The target, a bacterial thioesterase: MKDTLKAGIANEASYEVTEDLSPPHLPVKVLSTPSMIQWIEGTCLMTAQPHLDEGETTVGVHVCVSHSGPARAGERVQVRVRLKEIRKRRLVFETEVHAPQGVISEGTHERSVIGRRRFG

The starting binder, a nanobody: EVQLQASGGGFVQPGGSLRLSCAASGYSLSDFDMGWFRQAPGKEREFVSAIDSDDDSTTYYADSVKGRFTISRDNSKNTVYLQMNSLRAEDTATYYCAPFKPLGKGQFIVLSNYWGQGTQVTVSS

The predicted pose of the binder on its target:
Amino acid sequence: MKDTLKAGIANEASYEVTEDLSPPHLPVKVLSTPSMIQWIEGTCLMTAQPHLDEGETTVGVHVCVSHSGPARAGERVQVRVRLKEIRKRRLVFETEVHAPQGVISEGTHERSVIGRRRFG
Amino acid sequence: EVQLQASGGGFVQPGGSLRLSCAASGYSLSDFDMGWFRQAPGKEREFVSAIDSDDDSTTYYADSVKGRFTISRDNSKNTVYLQMNSLRAEDTATYYCAPFKPLGKGQFIVLSNYWGQGTQVTVSS
């Protein structure tokens, strides 16, 4: 881990909701919870990566987020993440997801810093 | 601060060629999957090509550019390239390079601060 890996690091990414991201059991095309969580995890991973040593990465170890509103196909959402805390190799992120109508998710995501050679 | 610099754009006639470069400072590109993206005026940014970070450096192309564009990387220079051949008017766009994470099913993640200035490619007769 580099010295630049500090609490307060924040980033965001923008995503378009497409029809293939919709739960198959709903009559309308909206962003599914699993797809939203995948975006949250990936945004955290990408936010941490520049602050890691060569050959290091992160793996997800905890997700606790709400999904309190819809985002329809054709809308864009913003995933905002902030590194709240570092406990040795454990990174604790605060996360939000913003749809055009407002915030549709809030919570935390934790990742562990590991060496890539450990997995091959 | 992570800085990405795309360069090599210009004016070219249909059928011509250009080579784009993407250099980074502040971090090593060898740990990232790298992508080229483009945005024409009034359109959304779209995927063009990618090269993954593993030893085989597997390459991917949008259908509209297959057989015409070639992505490559030189980790010793911390640089990614896009060789563009047989250029067409519809290739006119601002071209961006960025670290990205593929999600499968054509989905990907790019952090908003990685969208640098880009480099303009104009194909006109």
């Amino acid at each position: 881990m580099k010295d630049t890996l500090k609490a307060g690091i924040a980033n965001e990414a923008s995503y378009e909701v497409t029809e293939d991201l919709s739960p198959p059991h709903l009559p309308v095309k909206v962003l599914s919870t699993p797809s939203m969580i995948q975006w949250i995890e990936g945004t955290c991973l990408m936010t941490a990566q520049p602050h890691l040593d060569e050959g290091e990465t992160t793996v997800g170890v905890h997700v606790c987020v709400s999904h309190s509103g819809p985002a329809r196909a054709g809308e864009r959402v913003q995933v905002r993440v902030r590194l709240k805390e570092i406990r040795k190799r454990r990174l604790v992120f605060e996360t939000e997801v913003h749809a055009p109508q407002g915030v549709i998710s809030e919570g935390t995501h934790e990742r562990s810093v590991i060496g890539r050679r450990r997995f091959g | 601060e992570v800085q990405l610099q795309a360069s090599g754009g210009g004016f070219v006639q249909p059928g011509g060629s250009l080579r784009l470069s993407c250099a980074a400072s502040g971090y090593s590109l060898s740990d990232f999957d790298m992508g080229w993206f483009r945005q024409a005026p009034g359109k959304e940014r779209e995927f063009v090509s990618a090269i993954d970070s593993d030893d085989d450096s597997t390459t991917y192309y949008a259908d509209s550019v297959k057989g015409r564009f070639t992505i490559s990387r030189d980790n010793s220079k911390n640089t990614v390239y896009l060789q563009m051949n047989s250029l067409r008017a519809e290739d006119t766009a601002t071209y961006y390079c960025a670290p990205f994470k593929p999600l499968g099913k054509g989905q990907f993640i790019v952090l908003s601060n990685y969208w640098g200035q880009g480099t303009q490619v104009t194909v006109s007769s």

The site spans a target helix carrying Gln38, Gly42, Leu45, Met46 and Gln49, a strand running from Asn11 to Glu16, and nearby loops. The starting nanobody meets it mainly through its CDR3 loop. Numbering is sequential along each chain and follows no antibody scheme, and every swap is in the binder. Each step is compared with the parent sequence, the best design so far. All structures and changes in binding are computed predictions, not measurements.

What happens with Gly26 to Thr in CDR1 and Leu111 to Ala in CDR3? The variant ranks far worse, and the parent sequence stays. Gly26 has no lasting target contact, whereas Leu111 rests against target Asn11 and Met46. Shortening the leucine may remove useful nonpolar contact, but the variant cannot be placed reliably enough to check.

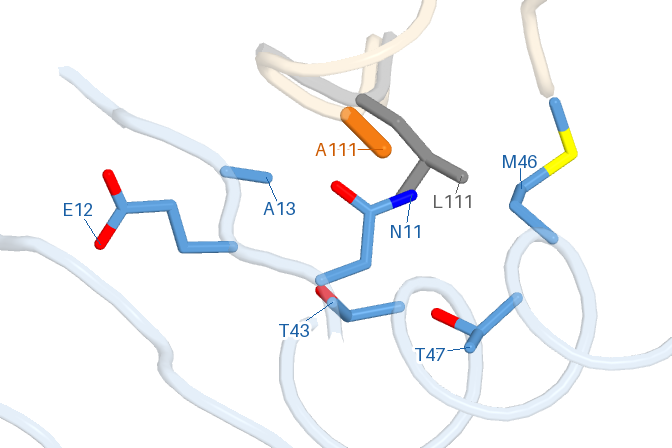
Leu111 to Ala, with the old side chain gray, the new one orange, and target residues including Asn11, Thr43 and Met46 blue. Only one of the repeated predictions is pictured each time, with dashes for its possible hydrogen bonds; the text counts only contacts that most of the models share.

How does the binder fare with Asp31 to Asn in CDR1 and Ser53 to Trp in CDR2? Predicted affinity is higher, and both swaps enter the parent sequence. Asp31 only grazes target Glu54, while Asn31 lies against it and hydrogen bonds to target Arg116 and the backbone of target Asp53 and Gly55. Trp53 reaches target Gly55 and Arg116, where serine has no steady partner. Removing a negative charge near a glutamate and adding a broad ring could each help.

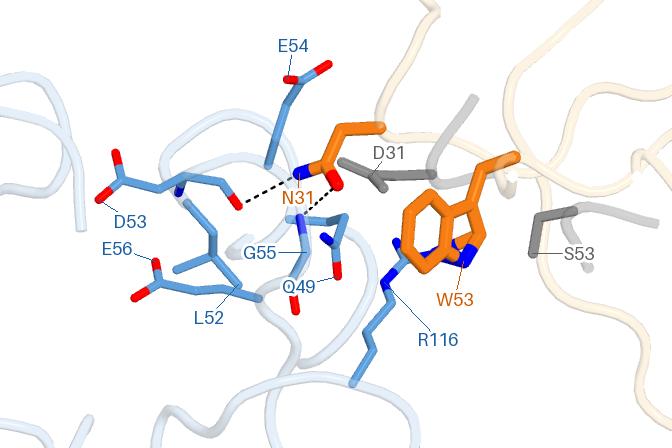
Asp31 to Asn and Ser53 to Trp beside target Asp53, Glu54, Gly55 and Arg116.

What follows from Lys101 to Leu and Ser112 to Lys, both in CDR3? This step ranks worse and is dropped. Leu101 keeps contact with target Met46 but trades target Leu45 for Gly42. Lys112 retains the backbone pairing with target Glu12 and gains a salt bridge, yet loses serine's side-chain hydrogen bond to that residue's backbone. An exposed charge pair may be poor compensation.

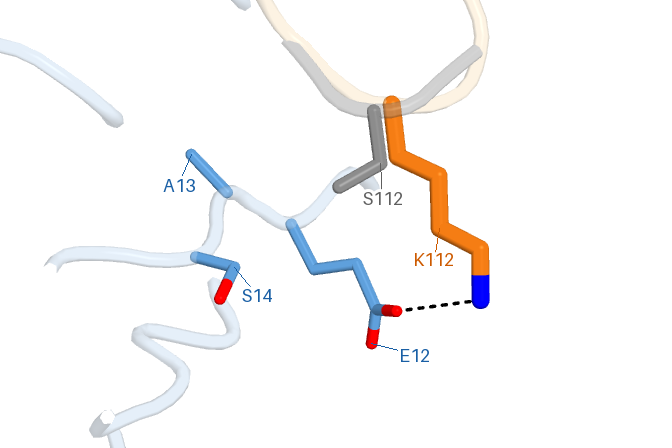
Ser112 to Lys beside target Glu12, Ala13 and Ser14.

What about Asn31 to Asp with Asp54 to Ile in CDR2? Predicted affinity is lower, so neither is kept. Asp31 loses all the steady contacts that asparagine makes, consistent with an acid being unwelcome near target Glu54. Ile54 replaces a residue with no stable contact and only brushes target Arg116.

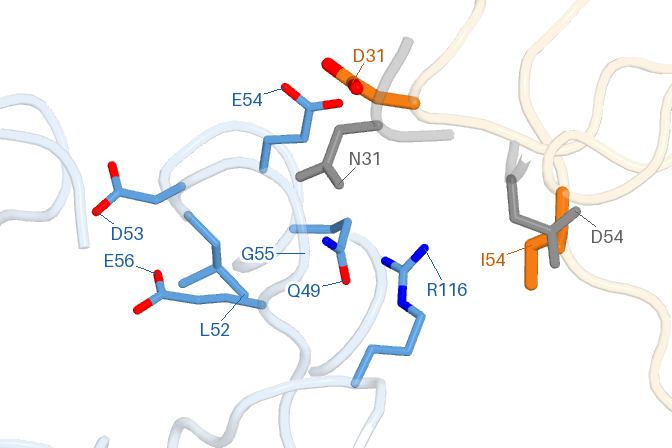
Asn31 to Asp and Asp54 to Ile near target Asp53, Glu54, Gly55 and Arg116.

And if Asn31 to Asp is paired with Leu111 to Pro? The design ranks far worse and is set aside. Of asparagine's contacts, Asp31 keeps only the bond to the backbone of target Gly55. Pro111 still touches target Asn11 and Met46 but loses target Thr43, which leucine reaches in the parent sequence. New backbone hydrogen bonds from binder Ser112 and Asn113 to target Asn11 apparently cannot offset these losses.

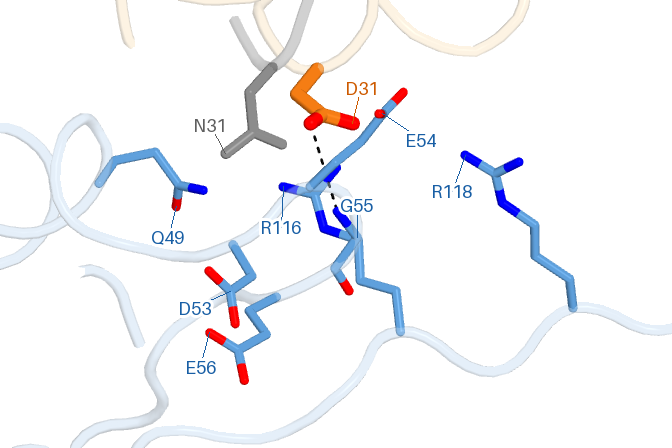
Asn31 to Asp with target Asp53, Glu54, Gly55 and Arg116.

What do Phe32 to His in CDR1 and Lys101 to Ile do? Together they rank better and are carried forward. His32 contacts target Met46, where phenylalanine meets target Gln49 and Pro50. Ile101 keeps lysine's contacts with target Leu45 and Met46 and adds target Gly42, suggesting that a branched nonpolar side chain suits this helix face. Binder Asn31 also shifts its hydrogen bonds from target Asp53 and Gly55 to Gln49, so the gain has several possible sources.

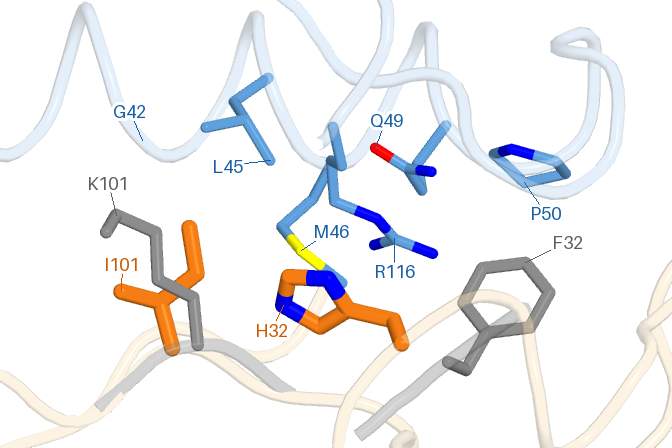
Lys101 to Ile and Phe32 to His against target Gly42, Leu45, Met46 and Gln49.

How do Tyr27 to Gly in CDR1 and Ser112 to Ala compare with the parent sequence? Predicted affinity is much lower, and both are discarded. Glycine gives up the tyrosine's contact with target Pro50 and may loosen CDR1, since binder Asn31 loses bonds to target Gln49. Ala112 preserves the backbone pairing with target Glu12 but lacks the hydroxyl for serine's additional bond.

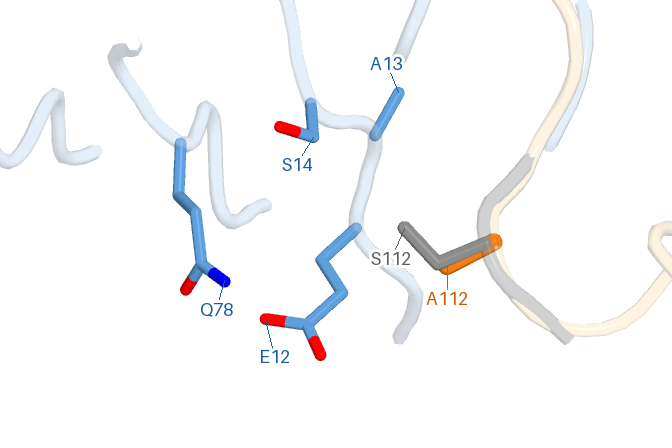
Ser112 to Ala beside target Glu12, Ala13 and Ser14.

What comes of Pro99 to Ala and Tyr114 to Phe, at opposite ends of CDR3? The pair ranks far worse and is not kept. In the parent sequence, Pro99 sits against target Met46, and Tyr114 skims target Met46 and Pro50. The variant has no dependable modelled placement. These residues may support the loop's shape, but that is an inference.

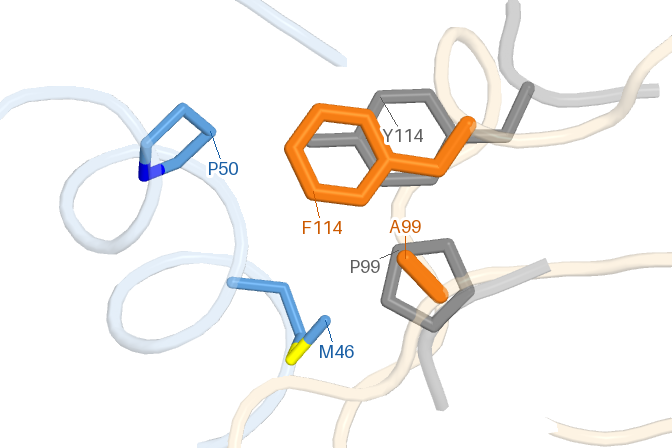
Tyr114 to Phe and Pro99 to Ala, laid onto the earlier design's pose, with target Met46 and Pro50.

What is the effect of Asp56 to Asn in CDR2 and Ile101 to Gly? Predicted affinity is far lower, leaving the parent sequence unchanged. Position 56 loses only a faint contact with target Arg118. Gly101 loses target Gly42 and Leu45 and scarcely reaches Met46, while binder Asn31 loses its bonds to target Gln49. Uncovering the helix is a plausible cost.

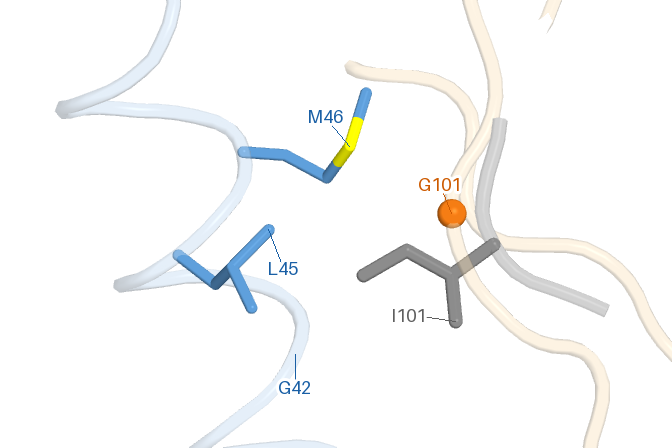
Ile101 to Gly over target Gly42, Leu45 and Met46.

Where does Asn31 to Asp with Ser112 to Thr leave the design? It ranks far worse, and neither swap stays. Thr112 reproduces serine's contacts with target Glu12. Asp31 keeps a backbone bond to target Arg116 but loses every contact with target Gln49. The visible loss is at position 31, although threonine's extra methyl could carry a cost of its own.

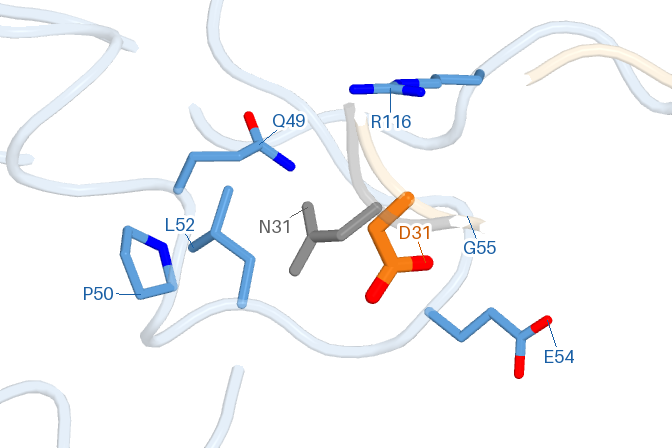
Asn31 to Asp near target Gln49, Glu54 and Arg116.

What if CDR1 takes Ser30 to Asp and His32 to Asp? Predicted affinity is much lower, and the parent sequence stands. Ser30 hydrogen bonds to target Glu54, whereas Asp30 puts a like charge beside it. Asp32 exchanges contact with target Met46 for a salt bridge to target Arg116, and binder Asn31 loses its bonds to target Gln49. Repulsion and lost contacts probably outweigh the new bridge.

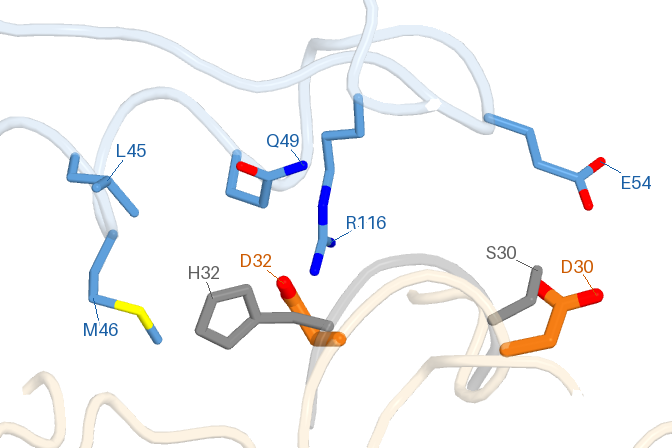
His32 to Asp and Ser30 to Asp among target Met46, Gln49, Glu54 and Arg116.

How do Thr58 to Arg in CDR2 and Gln107 to His in CDR3 turn out? The variant ranks better and becomes the parent sequence. Neither residue at position 58 holds a steady target contact. Gln107 hydrogen bonds to target Thr18 and touches target Leu21; His107 lies against both, and also contacts and hydrogen bonds to target Asp20. A ring that can donate a hydrogen bond may suit this loop, though the swaps are not tested apart. The gain comes despite a lost salt bridge between binder Asp55 and target Arg118.

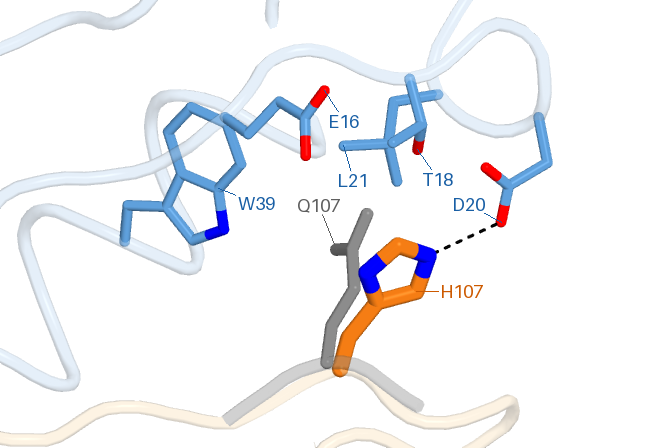
Gln107 to His beside target Thr18, Asp20 and Leu21.

What results from Phe100 to Tyr and Leu111 to Asn in CDR3? This step ranks far worse and is dropped. Phe100 only grazes target Met46, while Leu111 fits against target Asn11, Thr43 and Met46. A polar amide may suit that patch poorly, but no trustworthy complex is predicted to show it.

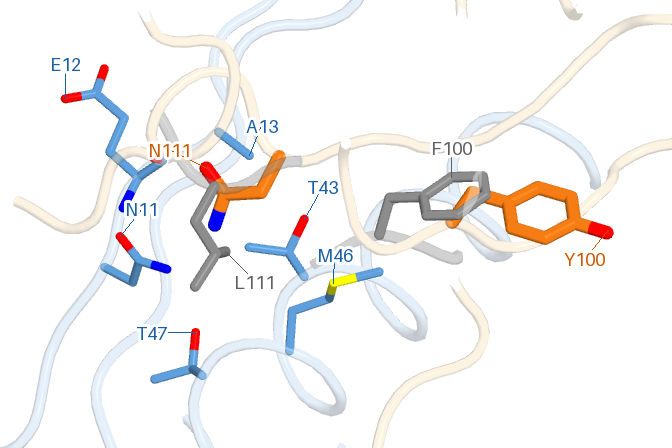
Leu111 to Asn and Phe100 to Tyr with target Asn11, Thr43 and Met46.

How does the design respond to Leu103 to Asn in CDR3 and Tyr114 to Phe? Its predicted affinity is far lower, so neither is retained. Asn103 keeps leucine's contact with target Gln38 and adds a hydrogen bond, while Phe114 skims the same residues as tyrosine. These local contacts do not explain the result. Losses elsewhere, between binder Pro99, His107 and Ser112 and target Met46, Asp20 and Ser14 respectively, suggest that CDR3 shifts.

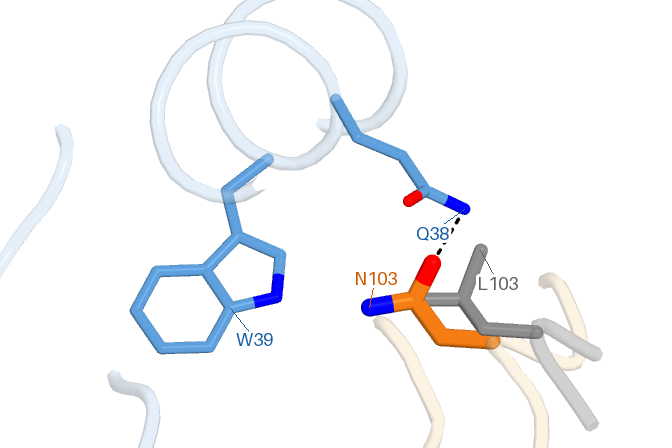
Leu103 to Asn beside target Gln38 and Trp39.

What happens with Val110 to Lys and Tyr114 to Val in CDR3? The variant ranks far worse and is discarded. Val110 lightly touches target Ala13, and Tyr114 is just as marginal against target Met46 and Pro50. With such faint contacts before and no reliable placement after, the cause remains open.

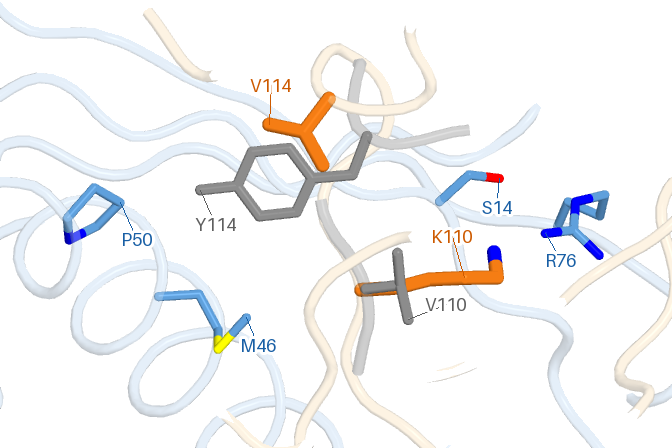
Val110 to Lys and Tyr114 to Val near target Ser14, Met46, Pro50 and Arg76.

The best design overall ranks far better than the start. It carries Asp31 to Asn, Phe32 to His, Ser53 to Trp, Thr58 to Arg, Lys101 to Ile and Gln107 to His, and its interface is predicted with confidence.

Its sequence: EVQLQASGGGFVQPGGSLRLSCAASGYSLSNHDMGWFRQAPGKEREFVSAIDWDDDSRTYYADSVKGRFTISRDNSKNTVYLQMNSLRAEDTATYYCAPFIPLGKGHFIVLSNYWGQGTQVTVSS

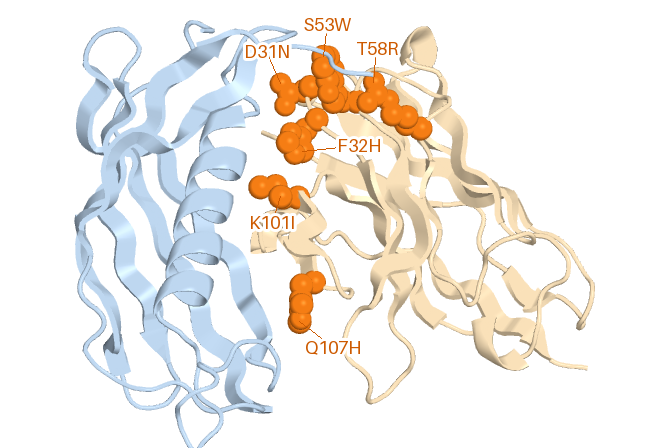
The whole final complex, with the target pale blue, the binder pale orange, and side chains that differ from the start as orange spheres.

The predictions favor nonpolar cover for the target helix around Gly42 and Met46, supplied by binder Pro99, Ile101, Ile109 and Leu111, with binder Leu103 against target Gln38. Binder Val2 and Tyr27 cover target Pro50, and binder Trp53 lies against target Arg116. Around this core they favor neutral hydrogen-bonding side chains in the binder: Ser112 at the backbone of target Glu12 and Ser14, Asn31 at target Gln49, Ser30 at target Glu54, His32 between target Met46 and Arg116, and His107 at target Asp20.

They disfavor acids at binder positions 30 to 32, glycine at 27 or 101, and every tested replacement of Pro99, Leu103, Leu111, Ser112 or Tyr114, even though Tyr114 hardly meets the target. An added salt bridge or hydrogen bond does not ensure higher predicted affinity. Because all swaps come in pairs, these preferences are best supported where the pattern recurs, as with keeping asparagine at 31 and leucine at 111.